# Substitutions in an antibody Fv directed at a nucleotidyl transferase domain protein

The target is a polymerase nucleotidyl transferase domain-containing protein from Hyphomicrobiales.

Target sequence: MMSQDEIKRRILAMQSELQARGVSHIALFGSRARGDARPDSDVDLMIDVDDPRFSIIDLVGVEQDLSEHIGLPVQITLRRSLSERLARATRDERIELF

Starting Fv, with the heavy chain (HC) and light chain (LC) each numbered sequentially: VH: QVQLVQSGAEVKKPGASVKVSCKASGYNFLKYAINWVRQATGQGLEWMGWIIPSSGSTGYAQKFQGRVTMTRNTSISTAYMELSSLRSEDTAVYYCARFQKKFFINGFGYWGQGTTVTVSS VL: QSVLTQPPSVSAAPGQKVTISCSGSSSKFERLYVSWYQQLPGTAPKLLIYDNNKRPSGIPDRFSGSKSGTSATLGITGLQTGDEADYYCGTVVDTFEEVLVFGGGTKLTVL

Backbone model:
Amino acid sequence: MMSQDEIKRRILAMQSELQARGVSHIALFGSRARGDARPDSDVDLMIDVDDPRFSIIDLVGVEQDLSEHIGLPVQITLRRSLSERLARATRDERIELF
Amino acid sequence: QVQLVQSGAEVKKPGASVKVSCKASGYNFLKYAINWVRQATGQGLEWMGWIIPSSGSTGYAQKFQGRVTMTRNTSISTAYMELSSLRSEDTAVYYCARFQKKFFINGFGYWGQGTTVTVSS
Amino acid sequence: QSVLTQPPSVSAAPGQKVTISCSGSSSKFERLYVSWYQQLPGTAPKLLIYDNNKRPSGIPDRFSGSKSGTSATLGITGLQTGDEADYYCGTVVDTFEEVLVFGGGTKLTVL
Repeated sequence: MMSQDEIKRRILAMQSELQARGVSHIALFGSRARGDARPDSDVDLMIDVDDPRFSIIDLVGVEQDLSEHIGLPVQITLRRSLSERLARATRDERIELF
Repeated sequence: QVQLVQSGAEVKKPGASVKVSCKASGYNFLKYAINWVRQATGQGLEWMGWIIPSSGSTGYAQKFQGRVTMTRNTSISTAYMELSSLRSEDTAVYYCARFQKKFFINGFGYWGQGTTVTVSS
Repeated sequence: QSVLTQPPSVSAAPGQKVTISCSGSSSKFERLYVSWYQQLPGTAPKLLIYDNNKRPSGIPDRFSGSKSGTSATLGITGLQTGDEADYYCGTVVDTFEEVLVFGGGTKLTVL
């Protein structure tokens, strides 16, 4: 099973590319952040974007490129789209990457 | 030279299905979404959905949910749009299109020539 | 639902200037980027303007775009009879219900 540290390292290796595509901030959450993931668990990522041109098609493209790079399925949530409940539920478990 | 070349015109009866192809060349097919847009005679442009060729991930306009399926064959750089349960109001020209840029997308810079689908009893 | 409103038609004489408007129905349109398309009779649409005011290679500078608030404008100067076409605006939205929206189109007649 891929370790949390290896997942973080692979994400950080893409930092410059992600920032050039409008991703200003990324955090890990969910089971991979909590430490209770299964080997096939998704990598749950929360992102901020700072460019108004960033669309849902850009989001799907970033999600796919990260999945290929990490070697695990990635699900991305936009921070601006969080429900109040999910924002509170994830607040203490988040691992900020950049 | 980016090109999108579509399959030929189709005549269908109500209740049938149609599958339109869009063969891409002149760029990396895996790196750009393919969108489908239709236009009924004398009417405006109507977006139908998209497909990401590398993963096969799709998103469909709500109007077409349950009737449209978008697929691709990456080995021949071809996207497909299948519309089922055809009605006379589905008579239109169907276009595939690709965005101008890979990221920060705004604007369809490349269009197929269009495929006329006529649904008549 | 996002709605882009265009006048159904505009007309002007050869050599003159015309503008075509595109208005968004909600305030979120202020942050969105607009594209413009020319559709000559019997042909596929052709991109004229993207990102509000940028021209793809091969589009002459007599075509221009601008955007202010909830309204975008396509400007065409030095009108030619070959500019007679339908013109559409479009935008990519970030809603879960709809990714891309087109205006209803504007028929340009060159008299």

All structures and binding outcomes described here are computed predictions, not measurements.

## Target R53 and the CDR-H3 contacts

The first candidate carries LC D51P in CDR-L2, where the original aspartate forms a salt bridge with target R53. Once this substitution is made, the predicted interaction with the target is undermined. The candidate cannot be placed on the target with confidence. Proline removes the negative charge and restricts the backbone, and either effect could be responsible. The starting design remains the template, the best design so far and the basis for the next candidate.

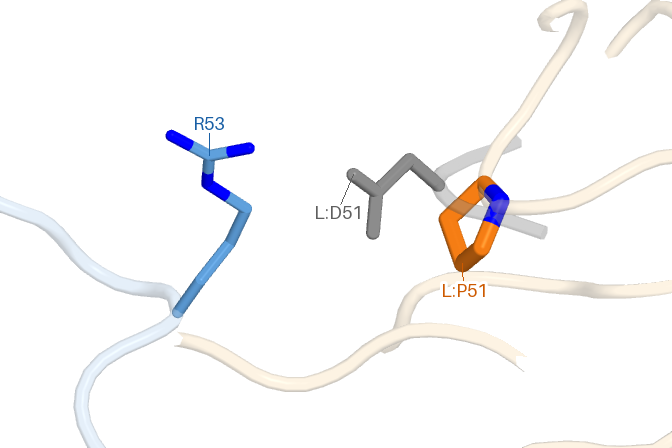
LC D51P is shown near target R53, with the old side chain in gray, the new one in orange and the target residue in blue. These views use one predicted model apiece and draw its polar contacts as dashes; only those that persist from model to model count as bonds in the text.

Consider HC I105P, which replaces a CDR-H3 isoleucine resting against target I57. Relative to the template, predicted affinity is greatly raised, and this candidate becomes the template. Proline keeps the I57 contact. Elsewhere, HC F104 gains packing against target D58 while leaving G22, LC V92 reaches target I57, and HC I52 meets target Q64. The rigid ring may hold the loop in a shape that suits the target while still offering I57 a nonpolar surface.

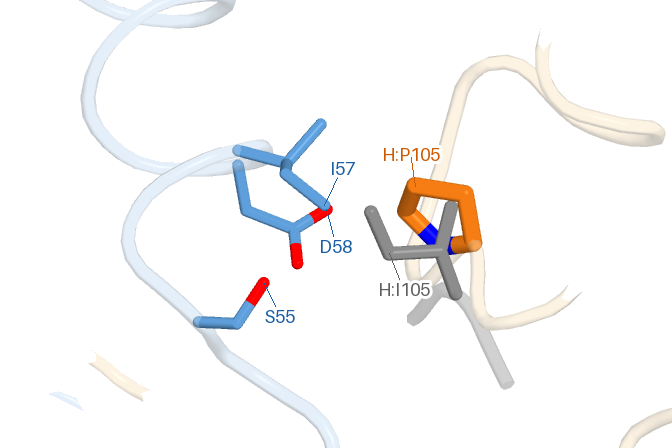
HC I105P is shown beside target S55, I57 and D58.

The next candidate combines HC F104H with LC V92F. In CDR-H3, HC F104 lies against target R21, D51, R53, F54 and D58, with a backbone hydrogen bond to D58, while LC V92 in CDR-L3 touches target I57. With these substitutions, the binder is expected to bind far less tightly. No reliable bound arrangement emerges. The smaller, more polar histidine may fill its site poorly, or the added phenylalanine may crowd I57, but their effects cannot be separated.

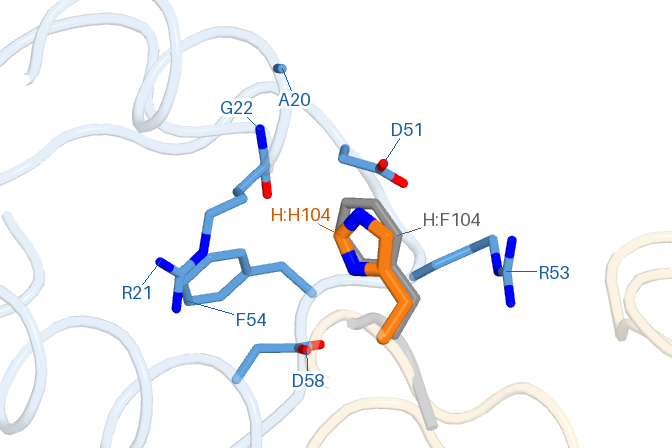
HC F104H is shown among target residues including R21, D51, R53, F54 and D58.

HC F103D alters the neighboring phenylalanine, which leans on target R21. The resulting complex is predicted to be far looser than with the template, and its geometry is uncertain. Although aspartate might seem a natural partner for arginine, a ring can cover the arginine's flat guanidinium group and aliphatic stem. Aspartate probably sacrifices that packing and may also be repelled by nearby target D58.

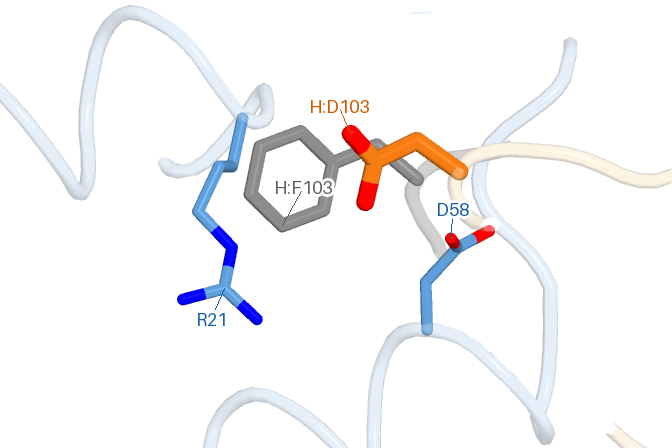
HC F103D is shown with target R21 and D58.

## Around target I56 and I57

HC F99V and LC F96I together replace two aromatic residues, the first contacting target I57 from CDR-H3 and the second target I56 from CDR-L3. Once both are made, the modelled interaction is severely undermined. HC V99 has no stable contact with the target, and LC I96 only grazes I56. The salt bridge from HC K31 to target E68 also disappears, as does HC I52 packing against target Q64. The smaller side chains probably cover the hydrophobic patch less well, though neither can be blamed alone.

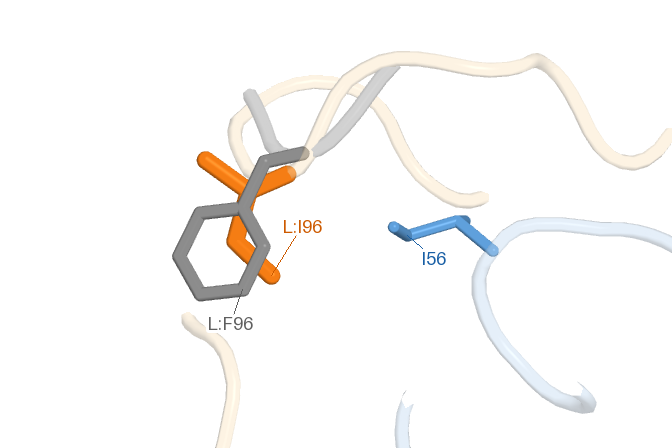
LC F96I is shown next to target I56.

Consider HC P105M with LC V92L, which enlarge two residues touching target I57. Predicted affinity falls far below that of the template. The binder shifts, with methionine contacting target S55 and I57 and leucine contacting S55. LC D51 gains a salt bridge to target R53, but LC K54 comes close to that same positive charge, and HC K31 loses its bridges to target D65 and E68. Added bulk, the loss of proline's rigidity, or both may displace the binder.

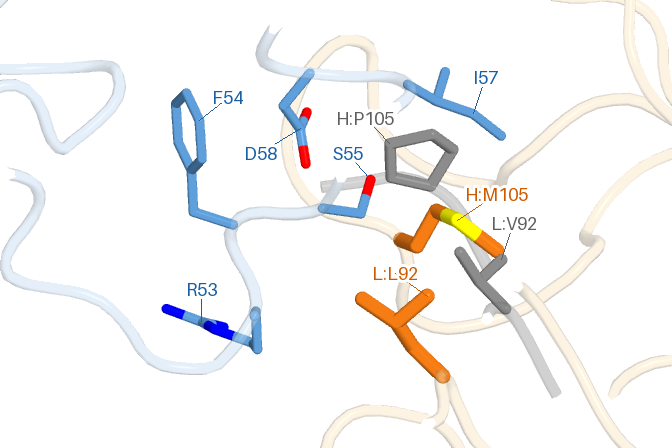
HC P105M and LC V92L are shown with target R53, F54, S55, I57 and D58.

Another candidate pairs HC F103Q with LC F96I, removing the rings that meet target R21 and I56, respectively. With this pair, the binder is expected to bind much less tightly, and its contacts cannot be assigned with confidence. The result fits a preference for an aromatic residue at HC 103, although LC F96I could also account for the loss.

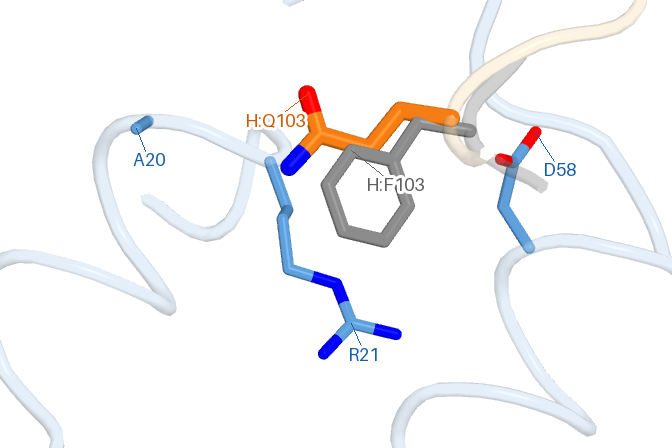
HC F103Q is shown beside target A20, R21 and D58.

HC S54T changes a CDR-H2 serine that hydrogen bonds to target Q64, and the accompanying LC F96L changes the ring against target I56. The modelled complex is looser than with the template. Threonine keeps the hydrogen bond, whereas leucine only brushes target I56, L78 and R80, and LC D94 loses its salt bridge to R80. These changes point toward the light chain substitution without isolating it.

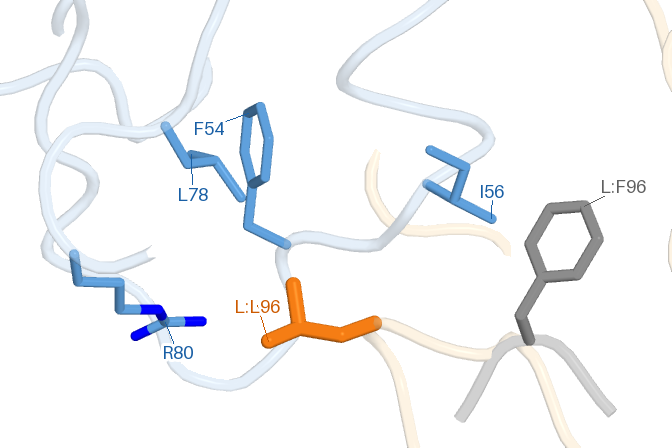
LC F96L is shown near target F54, I56, L78 and R80, with the old binder superimposed on the new pose.

## The helical face at target Q64, D65 and E68

HC K102R is tried together with LC R31I. The CDR-H3 lysine forms a salt bridge with target D65 while lying near the like charge of target R21, and the CDR-L1 arginine makes only glancing contact with target P52. Once these substitutions are made, the predicted interaction is strengthened, and both enter the template. HC R102 keeps the bridge, remains near R21 and adds a hydrogen bond to target Q64, which HC I52 no longer contacts. LC I31 still only skims P52. Arginine's longer reach and broader hydrogen bonding offer a plausible explanation, but the light chain change may contribute.

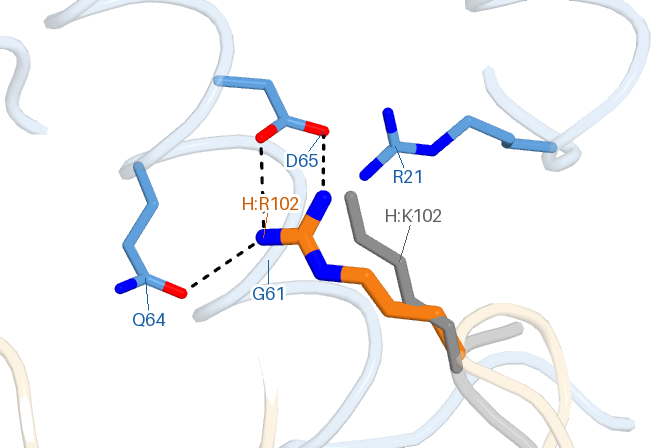
HC K102R is shown with target R21, G61, Q64 and D65.

Consider HC W50L with HC S54R, both in CDR-H2. The tryptophan covers target I56 and I57, and the serine hydrogen bonds to target Q64. Predicted affinity is neither appreciably raised nor lowered, so the template is kept. HC R54 lies along Q64 and forms a salt bridge with target E68, while HC L50 scarcely reaches I57. HC F99 loses its I57 packing, and HC R102 its bond to Q64. The new ion pair may offset the lost hydrophobic contact.

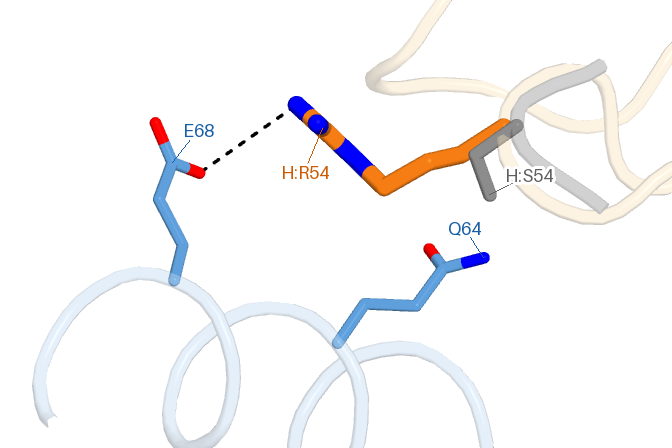
HC S54R is shown beside target Q64 and E68.

## CDR-H3 beside target R21 and D58

HC F104D replaces the ring that sits against target R21, D51, R53, F54 and D58. With this substitution alone, the binder is expected to bind far less tightly. No dependable placement on the target is found. Aspartate gives up a broad packing surface and would bring negative charge near target D51 and D58, both probably unfavorable.

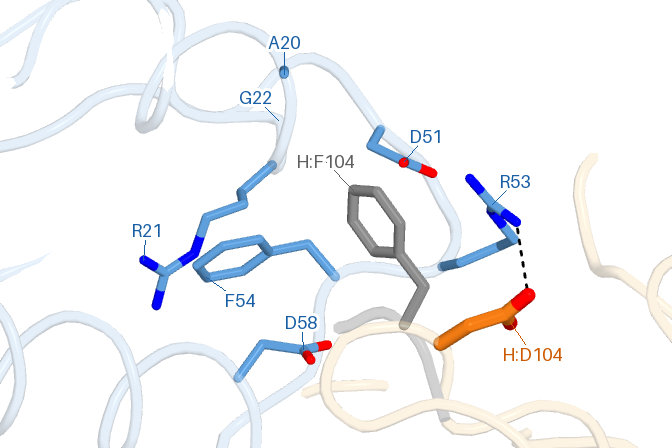
HC F104D is shown among target residues including R21, D51, R53, F54 and D58.

HC F104G removes the same side chain from those neighbors entirely. The complex is predicted to be much looser than with the template. Glycine preserves the backbone hydrogen bond to target D58, but the binder moves. HC P105 and LC V99 both leave target I57, and LC D94 loses its hydrogen bond to the backbone of target I56. Since glycine adds no charge, the phenyl ring itself appears to help seat the binder, although extra loop flexibility may also matter.

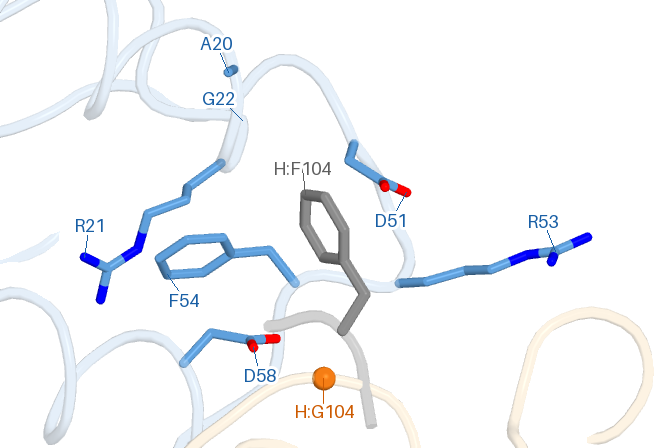
HC F104G is shown with target residues including R21, G22, F54 and D58.

HC R102H changes the arginine that pairs with target D65, hydrogen bonds to Q64 and lies near R21. Once it is made, the computed interaction is greatly weakened. Histidine makes only marginal contact with target R21, D58 and D65, and the backbone hydrogen bond between HC L30 and target Q64 is lost. Being shorter and mostly neutral, histidine is probably a poor partner for D65.

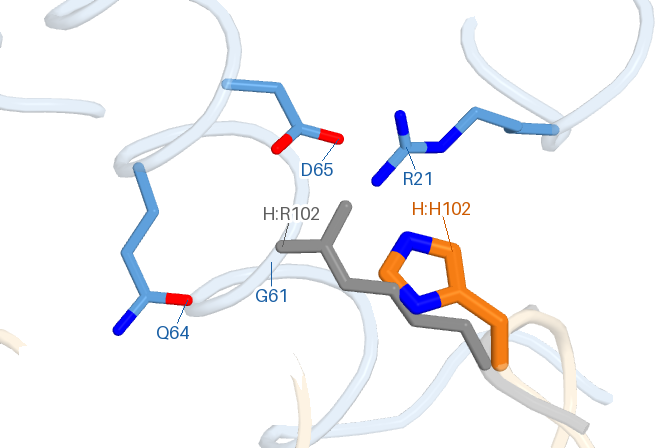
HC R102H is shown near target R21, G61, Q64 and D65.

Consider HC R102E, which reverses the charge of the same residue between target R21 and D65. Relative to the template, predicted affinity is sharply lowered. Glutamate forms no salt bridge with R21 and merely grazes target D58. Together, the variants at this position suggest that pairing a long cation with D65 matters more than avoiding repulsion from R21.

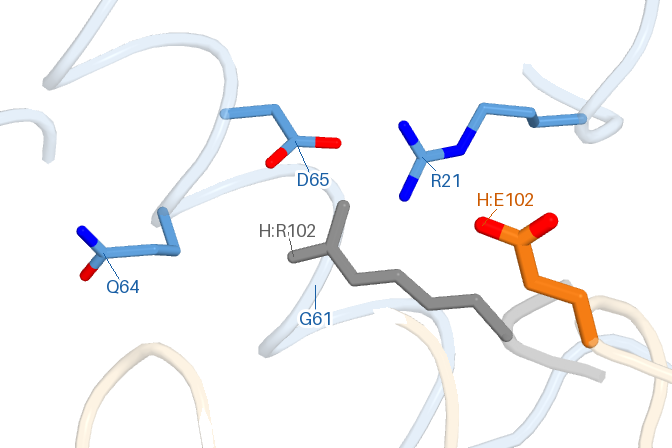
HC R102E is shown with target R21, G61, Q64 and D65.

## Contacts from CDR-L3 and the heavy chain loops

LC V99F enlarges a CDR-L3 valine that touches target I57. With this substitution, the binder is expected to bind more tightly, and the candidate becomes the template. Phenylalanine spans target S55, I56 and I57, and LC I31 settles against target P52. The broader coverage apparently outweighs the contacts given up, those of HC F99 with target I57, LC F96 with target I56 and HC R102 with target Q64.

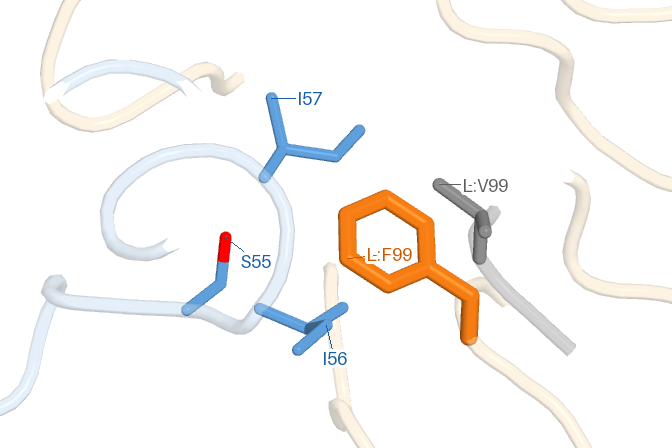
LC V99F is shown beside target S55, I56 and I57.

HC L30E replaces a CDR-H1 leucine that hardly reaches target Q64. The complex is predicted to be about as tight as with the template, and the substitution is not carried forward. HC E30 makes a backbone hydrogen bond with Q64, and HC R102 regains its own bond to that residue. These contacts do not explain the unchanged outcome, though hydrogen bonds that compete with water often add little.

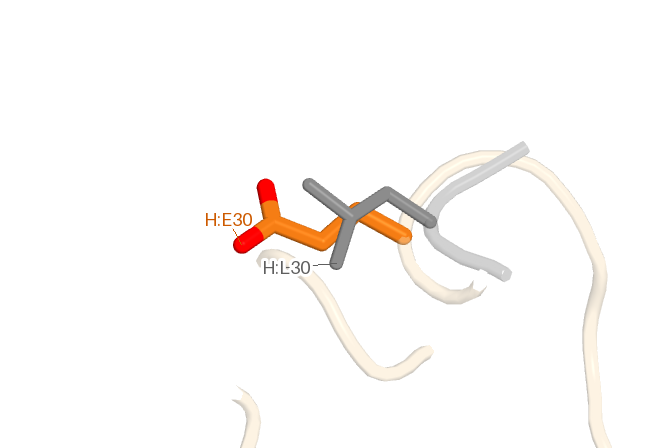
HC L30E is shown with no target residue close enough to be drawn.

HC F104G is now combined with LC F99Y. In the template, HC F104 contacts target R21, G22, D51, R53 and F54 and makes its backbone bond to D58, while LC F99 covers target S55, I56 and I57. Once both substitutions are made, the predicted interaction is severely undermined, leaving no trustworthy bound structure. Glycine was already very costly alone, so the result says little about tyrosine beyond its failure to compensate.

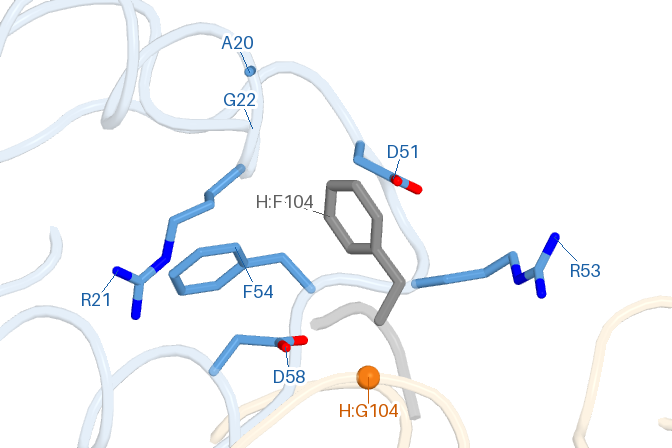
HC F104G is shown among target residues including R21, G22, D51, R53, F54 and D58.

## The interface as a whole

The best design carries HC K102R, HC I105P, LC R31I and LC V99F. Its interface is modelled with confidence, and it is predicted to bind far more tightly than the starting design.

Final sequence: VH: QVQLVQSGAEVKKPGASVKVSCKASGYNFLKYAINWVRQATGQGLEWMGWIIPSSGSTGYAQKFQGRVTMTRNTSISTAYMELSSLRSEDTAVYYCARFQKRFFPNGFGYWGQGTTVTVSS VL: QSVLTQPPSVSAAPGQKVTISCSGSSSKFEILYVSWYQQLPGTAPKLLIYDNNKRPSGIPDRFSGSKSGTSATLGITGLQTGDEADYYCGTVVDTFEEFLVFGGGTKLTVL

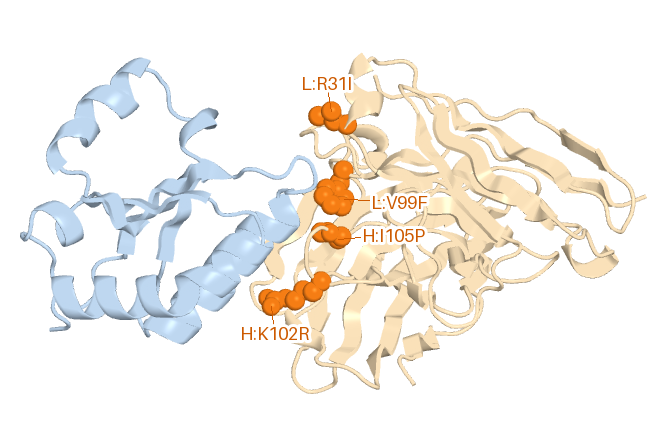
The whole final complex is shown with the target in pale blue, the binder in pale orange and the side chains that differ from the start as orange spheres.

The predictions favor aromatic packing from CDR-H3, with phenylalanine at HC 103 against target R21 and at HC 104 among target R21, D51, R53 and F54. On the target patch from S55 to I57, they favor proline at HC 105 and phenylalanine at LC 99, each supported by a single substitution. The case for keeping HC W50, HC F99, LC F96 and the small LC V92 is less direct, because they are changed only in pairs.

Around this nonpolar center, the predictions favor complementary charges: a long positive side chain at HC 102 facing target D65, and aspartate at LC 51 facing target R53. HC K31 also pairs with target D65 and E68, though it is never varied. Additional hydrogen bonds to target Q64 appear to offer little.

The changes to avoid, on these predictions, are small or polar residues at HC 103 and HC 104, histidine or glutamate at HC 102, proline at LC 51, and added bulk at HC 105 and LC 92 together. In particular, a nearby target arginine is not sufficient reason to replace an aromatic ring with an acidic side chain.